The target was a multidrug transporter from Bacillota, possibly just one domain of it.

Target sequence: MEDGRFTKQDWKLFKEKLSGWQEAYMDKLNREYMEILNGEGNPSDKFWHLEKRIKTDKRSPGVQLQLTRTDMVWNIIALINNEVISLEDLNGFSDTLKETVDRILA

Starting nanobody, numbered sequentially along the chain: QVQLQESGGGLVQAGGSLRLSCVASGRIPSTAYMVWFRQAPGKERKFVAAIRGSKTNYAESVKGRFTISRDNAKNTVHLQMNSLKPEDTAVYYCHSYDIDTDEEYWGKGTQVTVSS

A model of the two together, with the target as the first chain:
């Protein structure tokens, strides 16, 4: 269904951009992890805080995402809602895709 | 034409719970995006949660506290709101968008007020 409405170019562009978006997000996460380790507190509290964060964060679409064409719009919604990307990151996608995302989120 | 009607809003103490319902007057395809938004006075309307089929999405500010669900037999979408905070105070709107037909519907909203 969704495949018939969005261009082959949109899917190609999404695949091309996703790795860059995820790398930027994981760089942000790695900086947050360093703050945990550099902070005050017992070494064991820091260790288990970090473990808990990684366990939670690995579920983010900014870290891992099942890449399927039929879920492209849903995955873009998830990326925006998890603050991995913003609407401005959709520059270059078709007007139909951008409008669809806007209607779901706005 | 489909009409959406929200209910379940009200006044609740911080830490409390409310369950919102959105009932559609006509058939909404299972492929439609059903979305909850909220709007505090003088603020922009903001996304809260969405459901399509078995998949759900949440705004970061409500993750772990709110749960969206759909009862297709009753043509109803619910928003279970737990651990409510004063910042959750807003009018909550139900929204339906069908990506295949471009059909869009809005409810009139239900007020949620969370006191400290």
């Amino acid at each position: 269904m969704e495949d018939g409405r969005f261009t082959k170019q949109d899917w190609k562009l999404f695949k091309e951009k996703l790795s860059g978006w995820q790398e930027a997000y994981m760089d942000k996460l790695n900086r947050e992890y360093m703050e945990i380790l550099n902070g005050e507190g017992n070494p064991s509290d820091k260790f288990w805080h970090l473990e808990k964060r990684i366990k939670t964060d690995k579920r983010s679409p900014g870290v891992q995402l099942q890449l399927t064409r039929t879920d492209m719009v849903w995955n873009i919604i998830a990326l925006i809602n998890n603050e991995v990307i913003s609407l401005e990151d959709l520059n270059g996608f078709s007007d139909t895709l951008k409008e669809t995302v806007d209607r779901i989120l706005a | 034409q489909v009409q959406l009607q929200e209910s379940g809003g009200g006044l609740v103490q911080a830490g409390g719970s409310l369950r919102l319902s959105c009932v559609a007057s006509g058939r909404i395809p299972s492929t439609a995006y059903m979305v909850w938004f909220r709007q505090a006075p003088g603020k922009e309307r903001k996304f809260v949660a969405a459901i399509r089929g078995s998949k759900t999405n949440y705004a970061e500010s409500v993750k772990g506290r709110f749960t969206i669900s759909r009862d297709n037999a009753k043509n109803t979408v619910h928003l279970q709101m737990n651990s409510l905070k004063p910042e959750d105070t807003a009018v909550y709107y139900c929204h339906s968008y069908d990506i295949d037909t471009d059909e869009e519907y809005w409810g009139k909203g239900t007020q949620v007020t969370v006191s400290s």

Every structure and change in binding described here was predicted by a computational model, and none was measured.

The first mutant, Y33R+D102G, had severely compromised predicted affinity. In the starting design, Y33 in CDR1 lay against the target's W74 and I104 and hydrogen-bonded to its E2, while D102 in CDR3 formed salt bridges with the target's R5 and R103. The mutant could not be placed reliably, so its contacts were unknown. A charged arginine seemed a poor substitute for a ring on a hydrophobic patch, but the salt bridges had been removed too, and either swap could have been responsible.

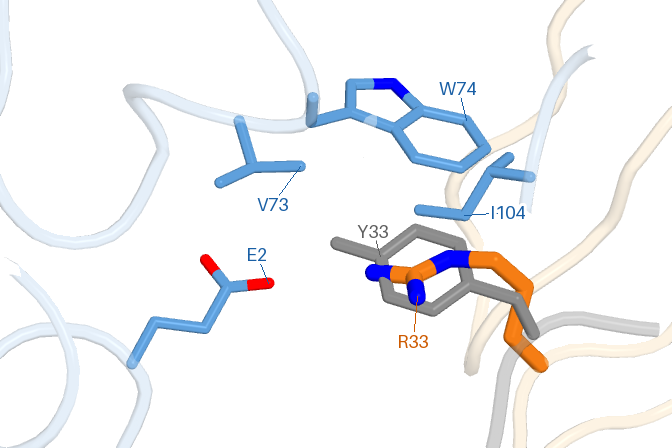
Y33R overlaid on the earlier design's pose, with the old side chain in gray, the new one in orange and target residues E2, V73, W74 and I104 in blue. In every panel, a dashed line is a polar contact in that particular model; the text follows the consensus of the predictions, so the two can differ.

With D102G alone, predicted affinity held. The glycine gave up both salt bridges and only grazed the target's R5, so those ion pairs apparently contributed little, as is common when charges can be satisfied by water instead. This pointed to Y33R as the likely problem in the double mutant. The starting design remained the baseline.

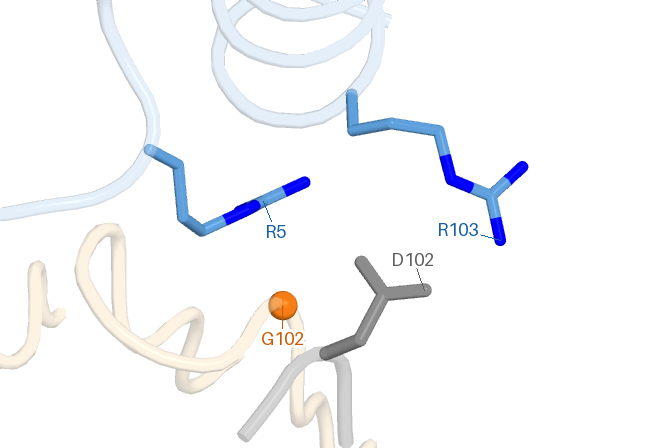
D102G beside the target's R5 and R103.

For D100L, the model's call was no real difference. This CDR3 aspartate had only marginal contact with the target's M1 and R5. Leucine packed against M1, and the binder's K55 picked up some packing on the target's D71. Covering a probably mobile terminal methionine seemed to be worth little, and the swap was not kept.

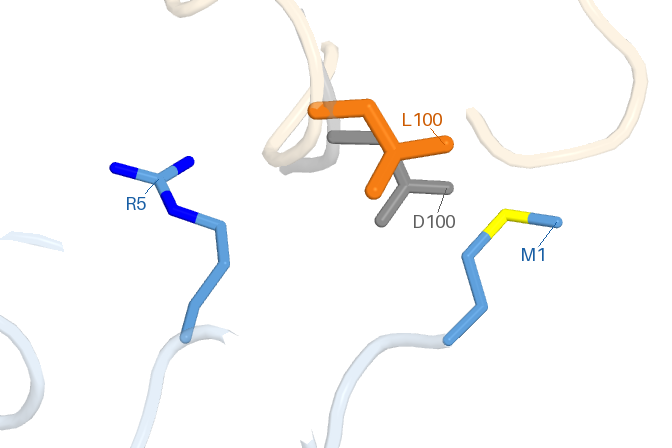
D100L with the target's M1 and R5.

Y33W was a probable impairment of binding. No trustworthy pose emerged to replace the one in which the tyrosine met the target's E2, W74 and I104. Tryptophan is still aromatic, so I suspected that the space had limits of size or shape that a fused double ring could not meet.

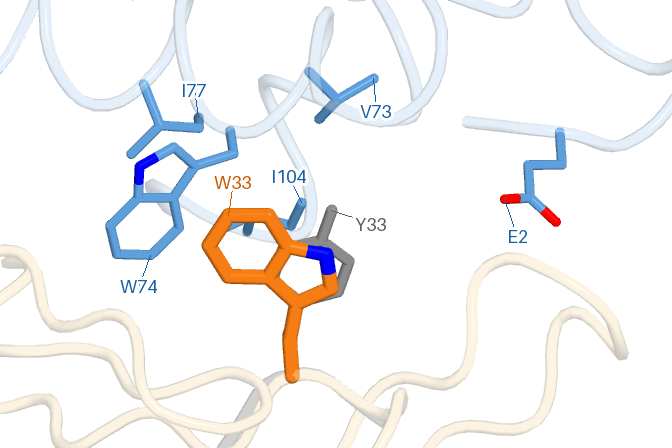
Y33W among the target's E2, V73, W74, I77 and I104.

K55I was a large predicted loss for binding. The CDR2 lysine had done two jobs, lying along the target's W74 and forming a salt bridge with its D71. Isoleucine is hydrophobic but has neither the reach nor the charge. The model could not settle on a complex, which suggested that this lysine mattered far more than the charge on the binder's D102.

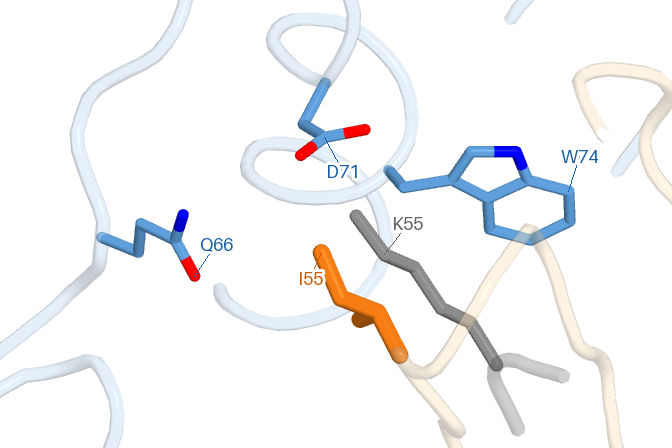
K55I near the target's Q66, D71 and W74.

Swapping in Y33F+Y97W left a binder predicted to behave much like the baseline. F33 lost the hydrogen bond to the target's E2 but still packed on W74 and I104. In CDR3, W97 kept the tyrosine's contacts with the target's R103 and I104 and added T100, while the binder's K55 again gained packing on D71. A six-membered ring may be the main requirement at 33, although a loss there could have been offset by a gain at 97. Neither swap was carried forward.

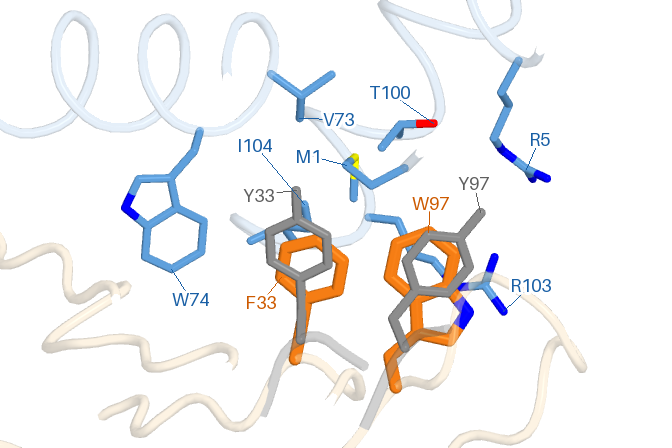
Y97W and Y33F with target residues including V73, W74, T100, R103 and I104.

Predicted affinity for I99F+D102V was compromised. I99, in CDR3, had nestled against the target's E2, F6 and T100, with a backbone hydrogen bond to R5, and the mutant's placement was too uncertain to show what survived. Since the binder had already tolerated losing the D102 salt bridges, crowding by the phenylalanine was plausible, but a branched valine at 102 might also have disturbed the loop.

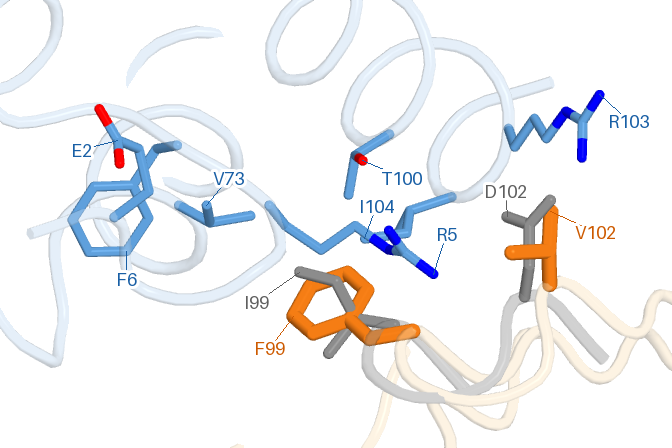
I99F and D102V with target residues including E2, R5, F6, T100 and R103.

As a result of R52H, predicted affinity increased. The CDR2 arginine had packed on the target's W74 and formed a salt bridge with E2, and histidine kept only the packing. Elsewhere, the binder's D102 gained a backbone hydrogen bond to the target's R103, and framework F47 lost its contact with L105. The contacts did not clearly explain the gain, though a compact ring may sit against tryptophan at less cost than a long, flexible, charged chain. This mutant became the baseline.

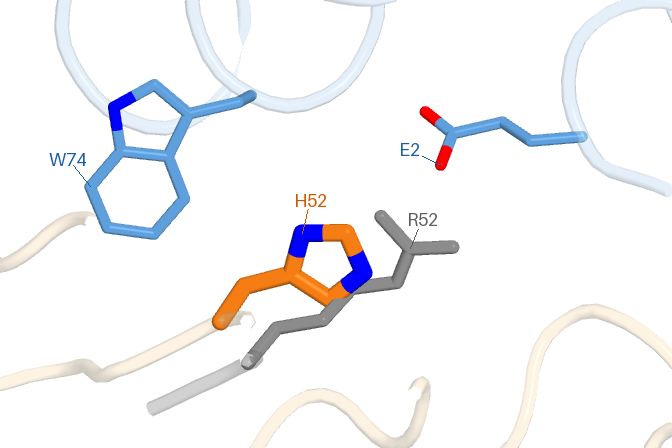
R52H beside the target's E2 and W74.

The computed verdict on N57I was better binding. This CDR2 asparagine had touched the target's W74 and A78, whereas isoleucine spanned W74, I77, A78 and N81, along one face of a helix. A branched hydrocarbon probably suited that largely nonpolar surface better than an amide did.

The surrounding interface shifted as well. The binder's Y58 gained a backbone hydrogen bond to the target's N81, Y97 gained a hydrogen bond to R5, and F47 moved from N81 back to L105. The binder's A50 and I99 lost packing on the target's W74 and R5, respectively. N57I joined R52H in the baseline.

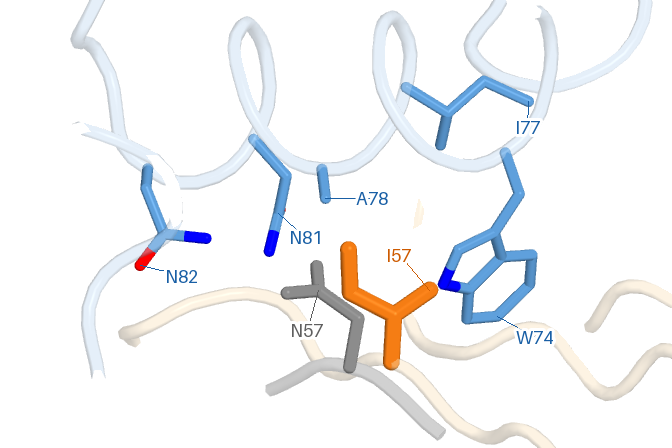
N57I against the target's W74, I77, A78, N81 and N82.

Y97N probably weakened binding. The tyrosine had stretched across the target's T100, R103 and I104 and hydrogen-bonded to R5, but asparagine reached only I104. The salt bridge from the binder's E104 to the target's R103 disappeared too. A large ring appeared necessary to cover this patch, and it may also have held the arginine in position.

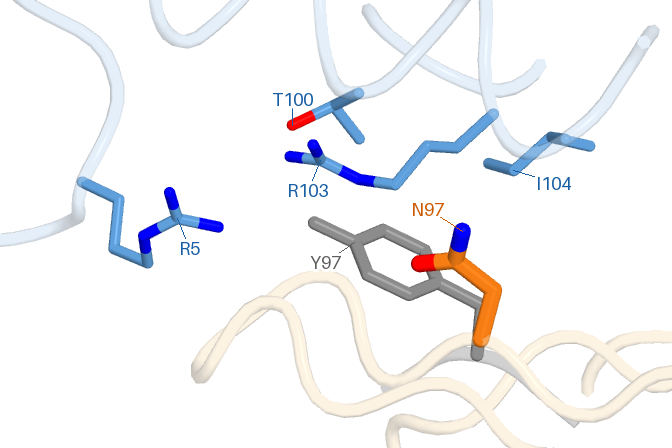
Y97N with the target's R5, T100, R103 and I104.

A50D+T56L was a heavy loss for binding in the prediction. Both CDR2 residues had been at the very edge of contact with the target's W74, and the mutant gave no dependable complex. Burying an aspartate close to that tryptophan would be costly, which made A50D my first suspect, but the two swaps were never separated.

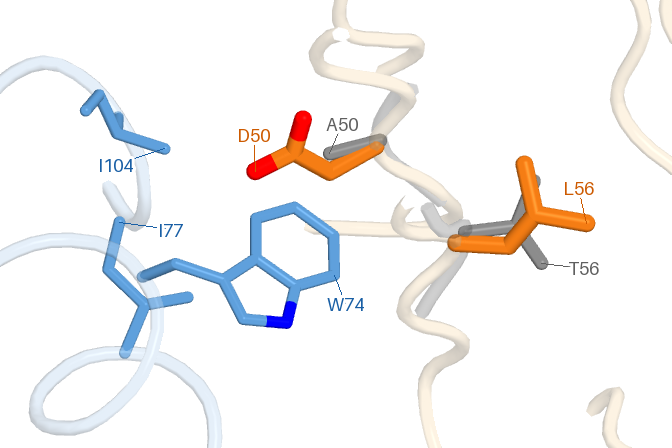
A50D and T56L superimposed on the earlier design's pose, near the target's W74, I77 and I104.

Putting in I57T gave a weaker predicted binder. Threonine still touched the target's W74 and made a hydrogen bond to N81, but it let go of I77 and A78, and the binder's Y58 lost its backbone bond to N81. New contacts from the binder's F47 to N81 and K63 to N82 evidently did not compensate. Threonine is branched like isoleucine, so branching alone was not enough. With both asparagine and threonine faring worse, the site seemed to want nonpolar bulk.

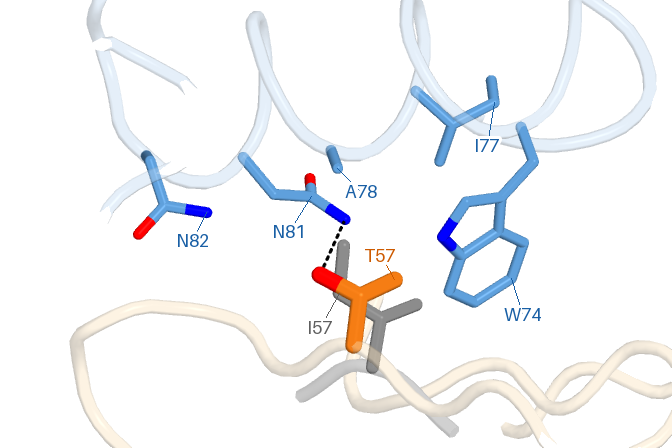
I57T facing the target's W74, I77, A78, N81 and N82.

The modelled affinity of A59E+I99Y was badly compromised. At 59, in CDR2, glutamate only brushed the target's N81, as alanine had. Y99 packed on the target's R5, F6 and T100 but lacked the isoleucine's backbone hydrogen bond to R5. The binder's Y97 lost its bond to R5 and its packing on I104, and framework R45 lost its bond to the backbone of the target's A106, while A50 regained W74. This looked like a bulky ring displacing CDR3, in keeping with the earlier phenylalanine mutant, although the new charge at 59 could not be excluded.

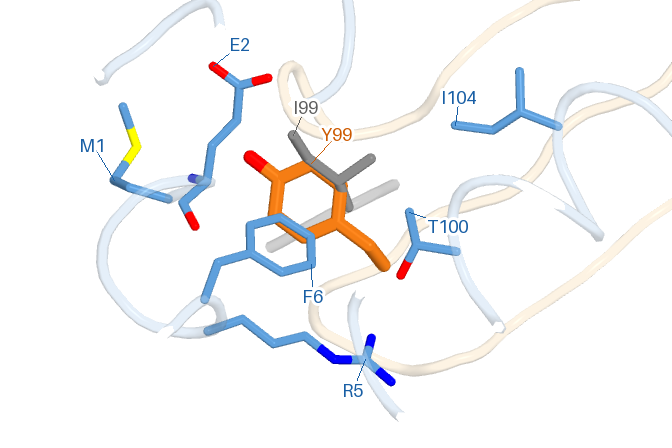
I99Y among the target's M1, E2, R5, F6, T100 and I104.

With Y58S+D102G, predicted affinity rose. Serine at 58, in CDR2, kept the backbone hydrogen bond to the target's N81, which needs no particular side chain. G102 gave up the aspartate's packing and salt bridge with the target's R5, and the binder's I57 lost contact with I77. Nothing in these contacts accounted for an improvement. D102G had been neutral alone, which hinted at Y58S, but that was on a different background, so the credit stayed with the pair. Both swaps entered the baseline.

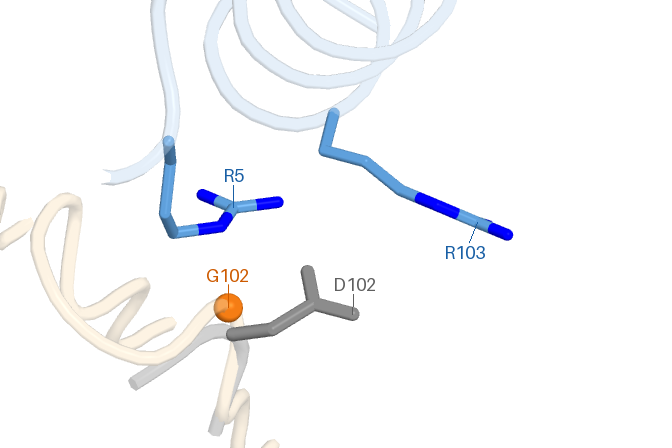
D102G next to the target's R5 and R103.

The model judged I99N+G102W far worse. N99 retained the backbone bond to the target's R5, packed on R5 and F6, and replaced packing on T100 with a hydrogen bond. W102 reached a new patch at the target's T96 and E99, while the binder's Y33 lost a hydrogen bond it had by then been making to the backbone of W74. The added contacts were no guide to the outcome. An amide in a partly hydrophobic niche or a large ring pulling the loop out of place could each have done the damage.

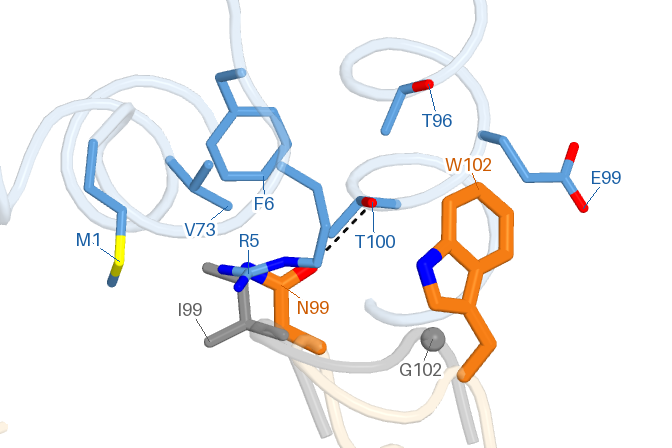
I99N and G102W with target residues including R5, F6, T96, E99 and T100.

Y33A+I57K was predicted to impair binding severely. In the baseline, Y33 covered the target's V73, W74 and I104, and I57 covered W74, A78 and N81. The mutant had no credible docked arrangement. Removing the ring from one side of the target's W74 and placing a charge on another probably undermined the hydrophobic center of the interface, though I could not apportion the loss.

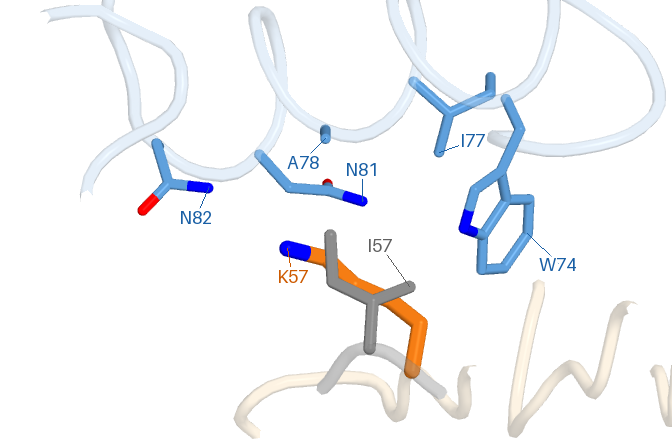
I57K alongside the target's W74, I77, A78, N81 and N82.

A59V+I99L came out binding-neutral in the model. V59 stayed on the fringe of the target's N81. L99 preserved the backbone bond to the target's R5 and the packing on F6, exchanging T100 for V73. The binder's R45 lost its bond to the target's A106 with no evident net cost. Leucine was the only replacement at 99 to appear in a tolerated mutant, suggesting a preference for a medium-sized aliphatic side chain. The baseline stayed as it was.

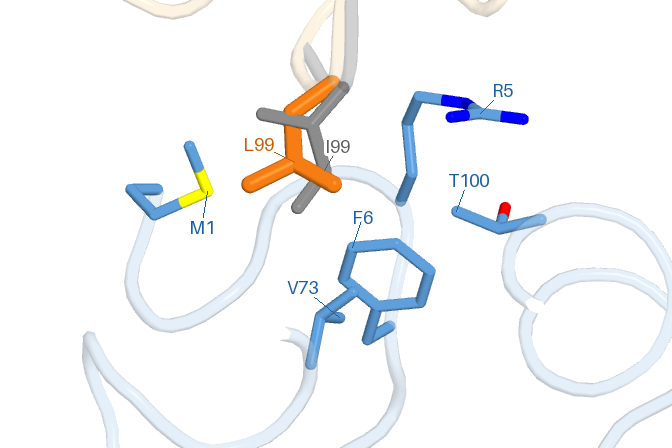
I99L with the target's M1, R5, F6, V73 and T100.

The best design overall was therefore R52H+N57I+Y58S+D102G, which had a confidently modelled interface and was predicted to bind far better than the starting nanobody.

Final sequence: QVQLQESGGGLVQAGGSLRLSCVASGRIPSTAYMVWFRQAPGKERKFVAAIHGSKTISAESVKGRFTISRDNAKNTVHLQMNSLKPEDTAVYYCHSYDIDTGEEYWGKGTQVTVSS

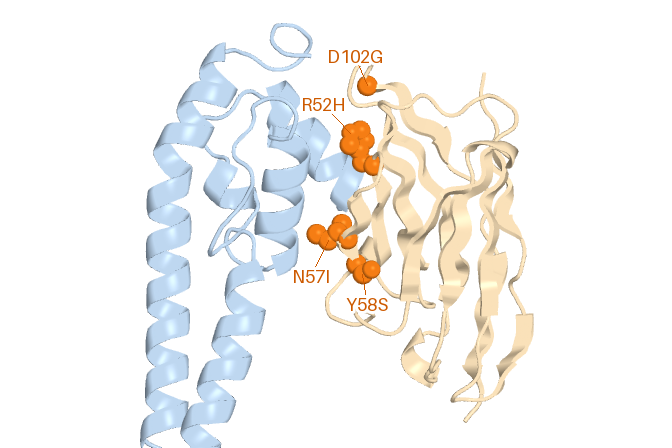
The whole final complex, with the target in pale blue, the binder in pale orange and the side chains that differ from the start as orange spheres.

On this target, the predictions favored a binder that surrounded W74 with well-fitted side chains. That meant tyrosine or perhaps phenylalanine at binder position 33, histidine over arginine at 52, lysine at 55 to reach the target's D71, and hydrophobic isoleucine at 57 along the helix. In CDR3, they favored a large aromatic at 97 across the target's T100, R103 and I104, and isoleucine or leucine at 99 against F6, with the backbone bond to R5 intact. Framework F37, F47 and R45 held the target's C-terminal L105 and A106, and the binder's E104 paired with R103, though none of these four was mutated. Serine at 58 and glycine at 102 were favored together.

The predictions argued against tryptophan or arginine at 33, isoleucine at 55, and small polar residues at 57 or 97. On the weaker evidence of paired swaps, they also disfavored aromatic or polar residues at 99 and an acid at 50. Salt bridges had to be judged individually, since those from binder positions 52 and 102 were expendable in the model, while the lysine at 55 appeared worth keeping.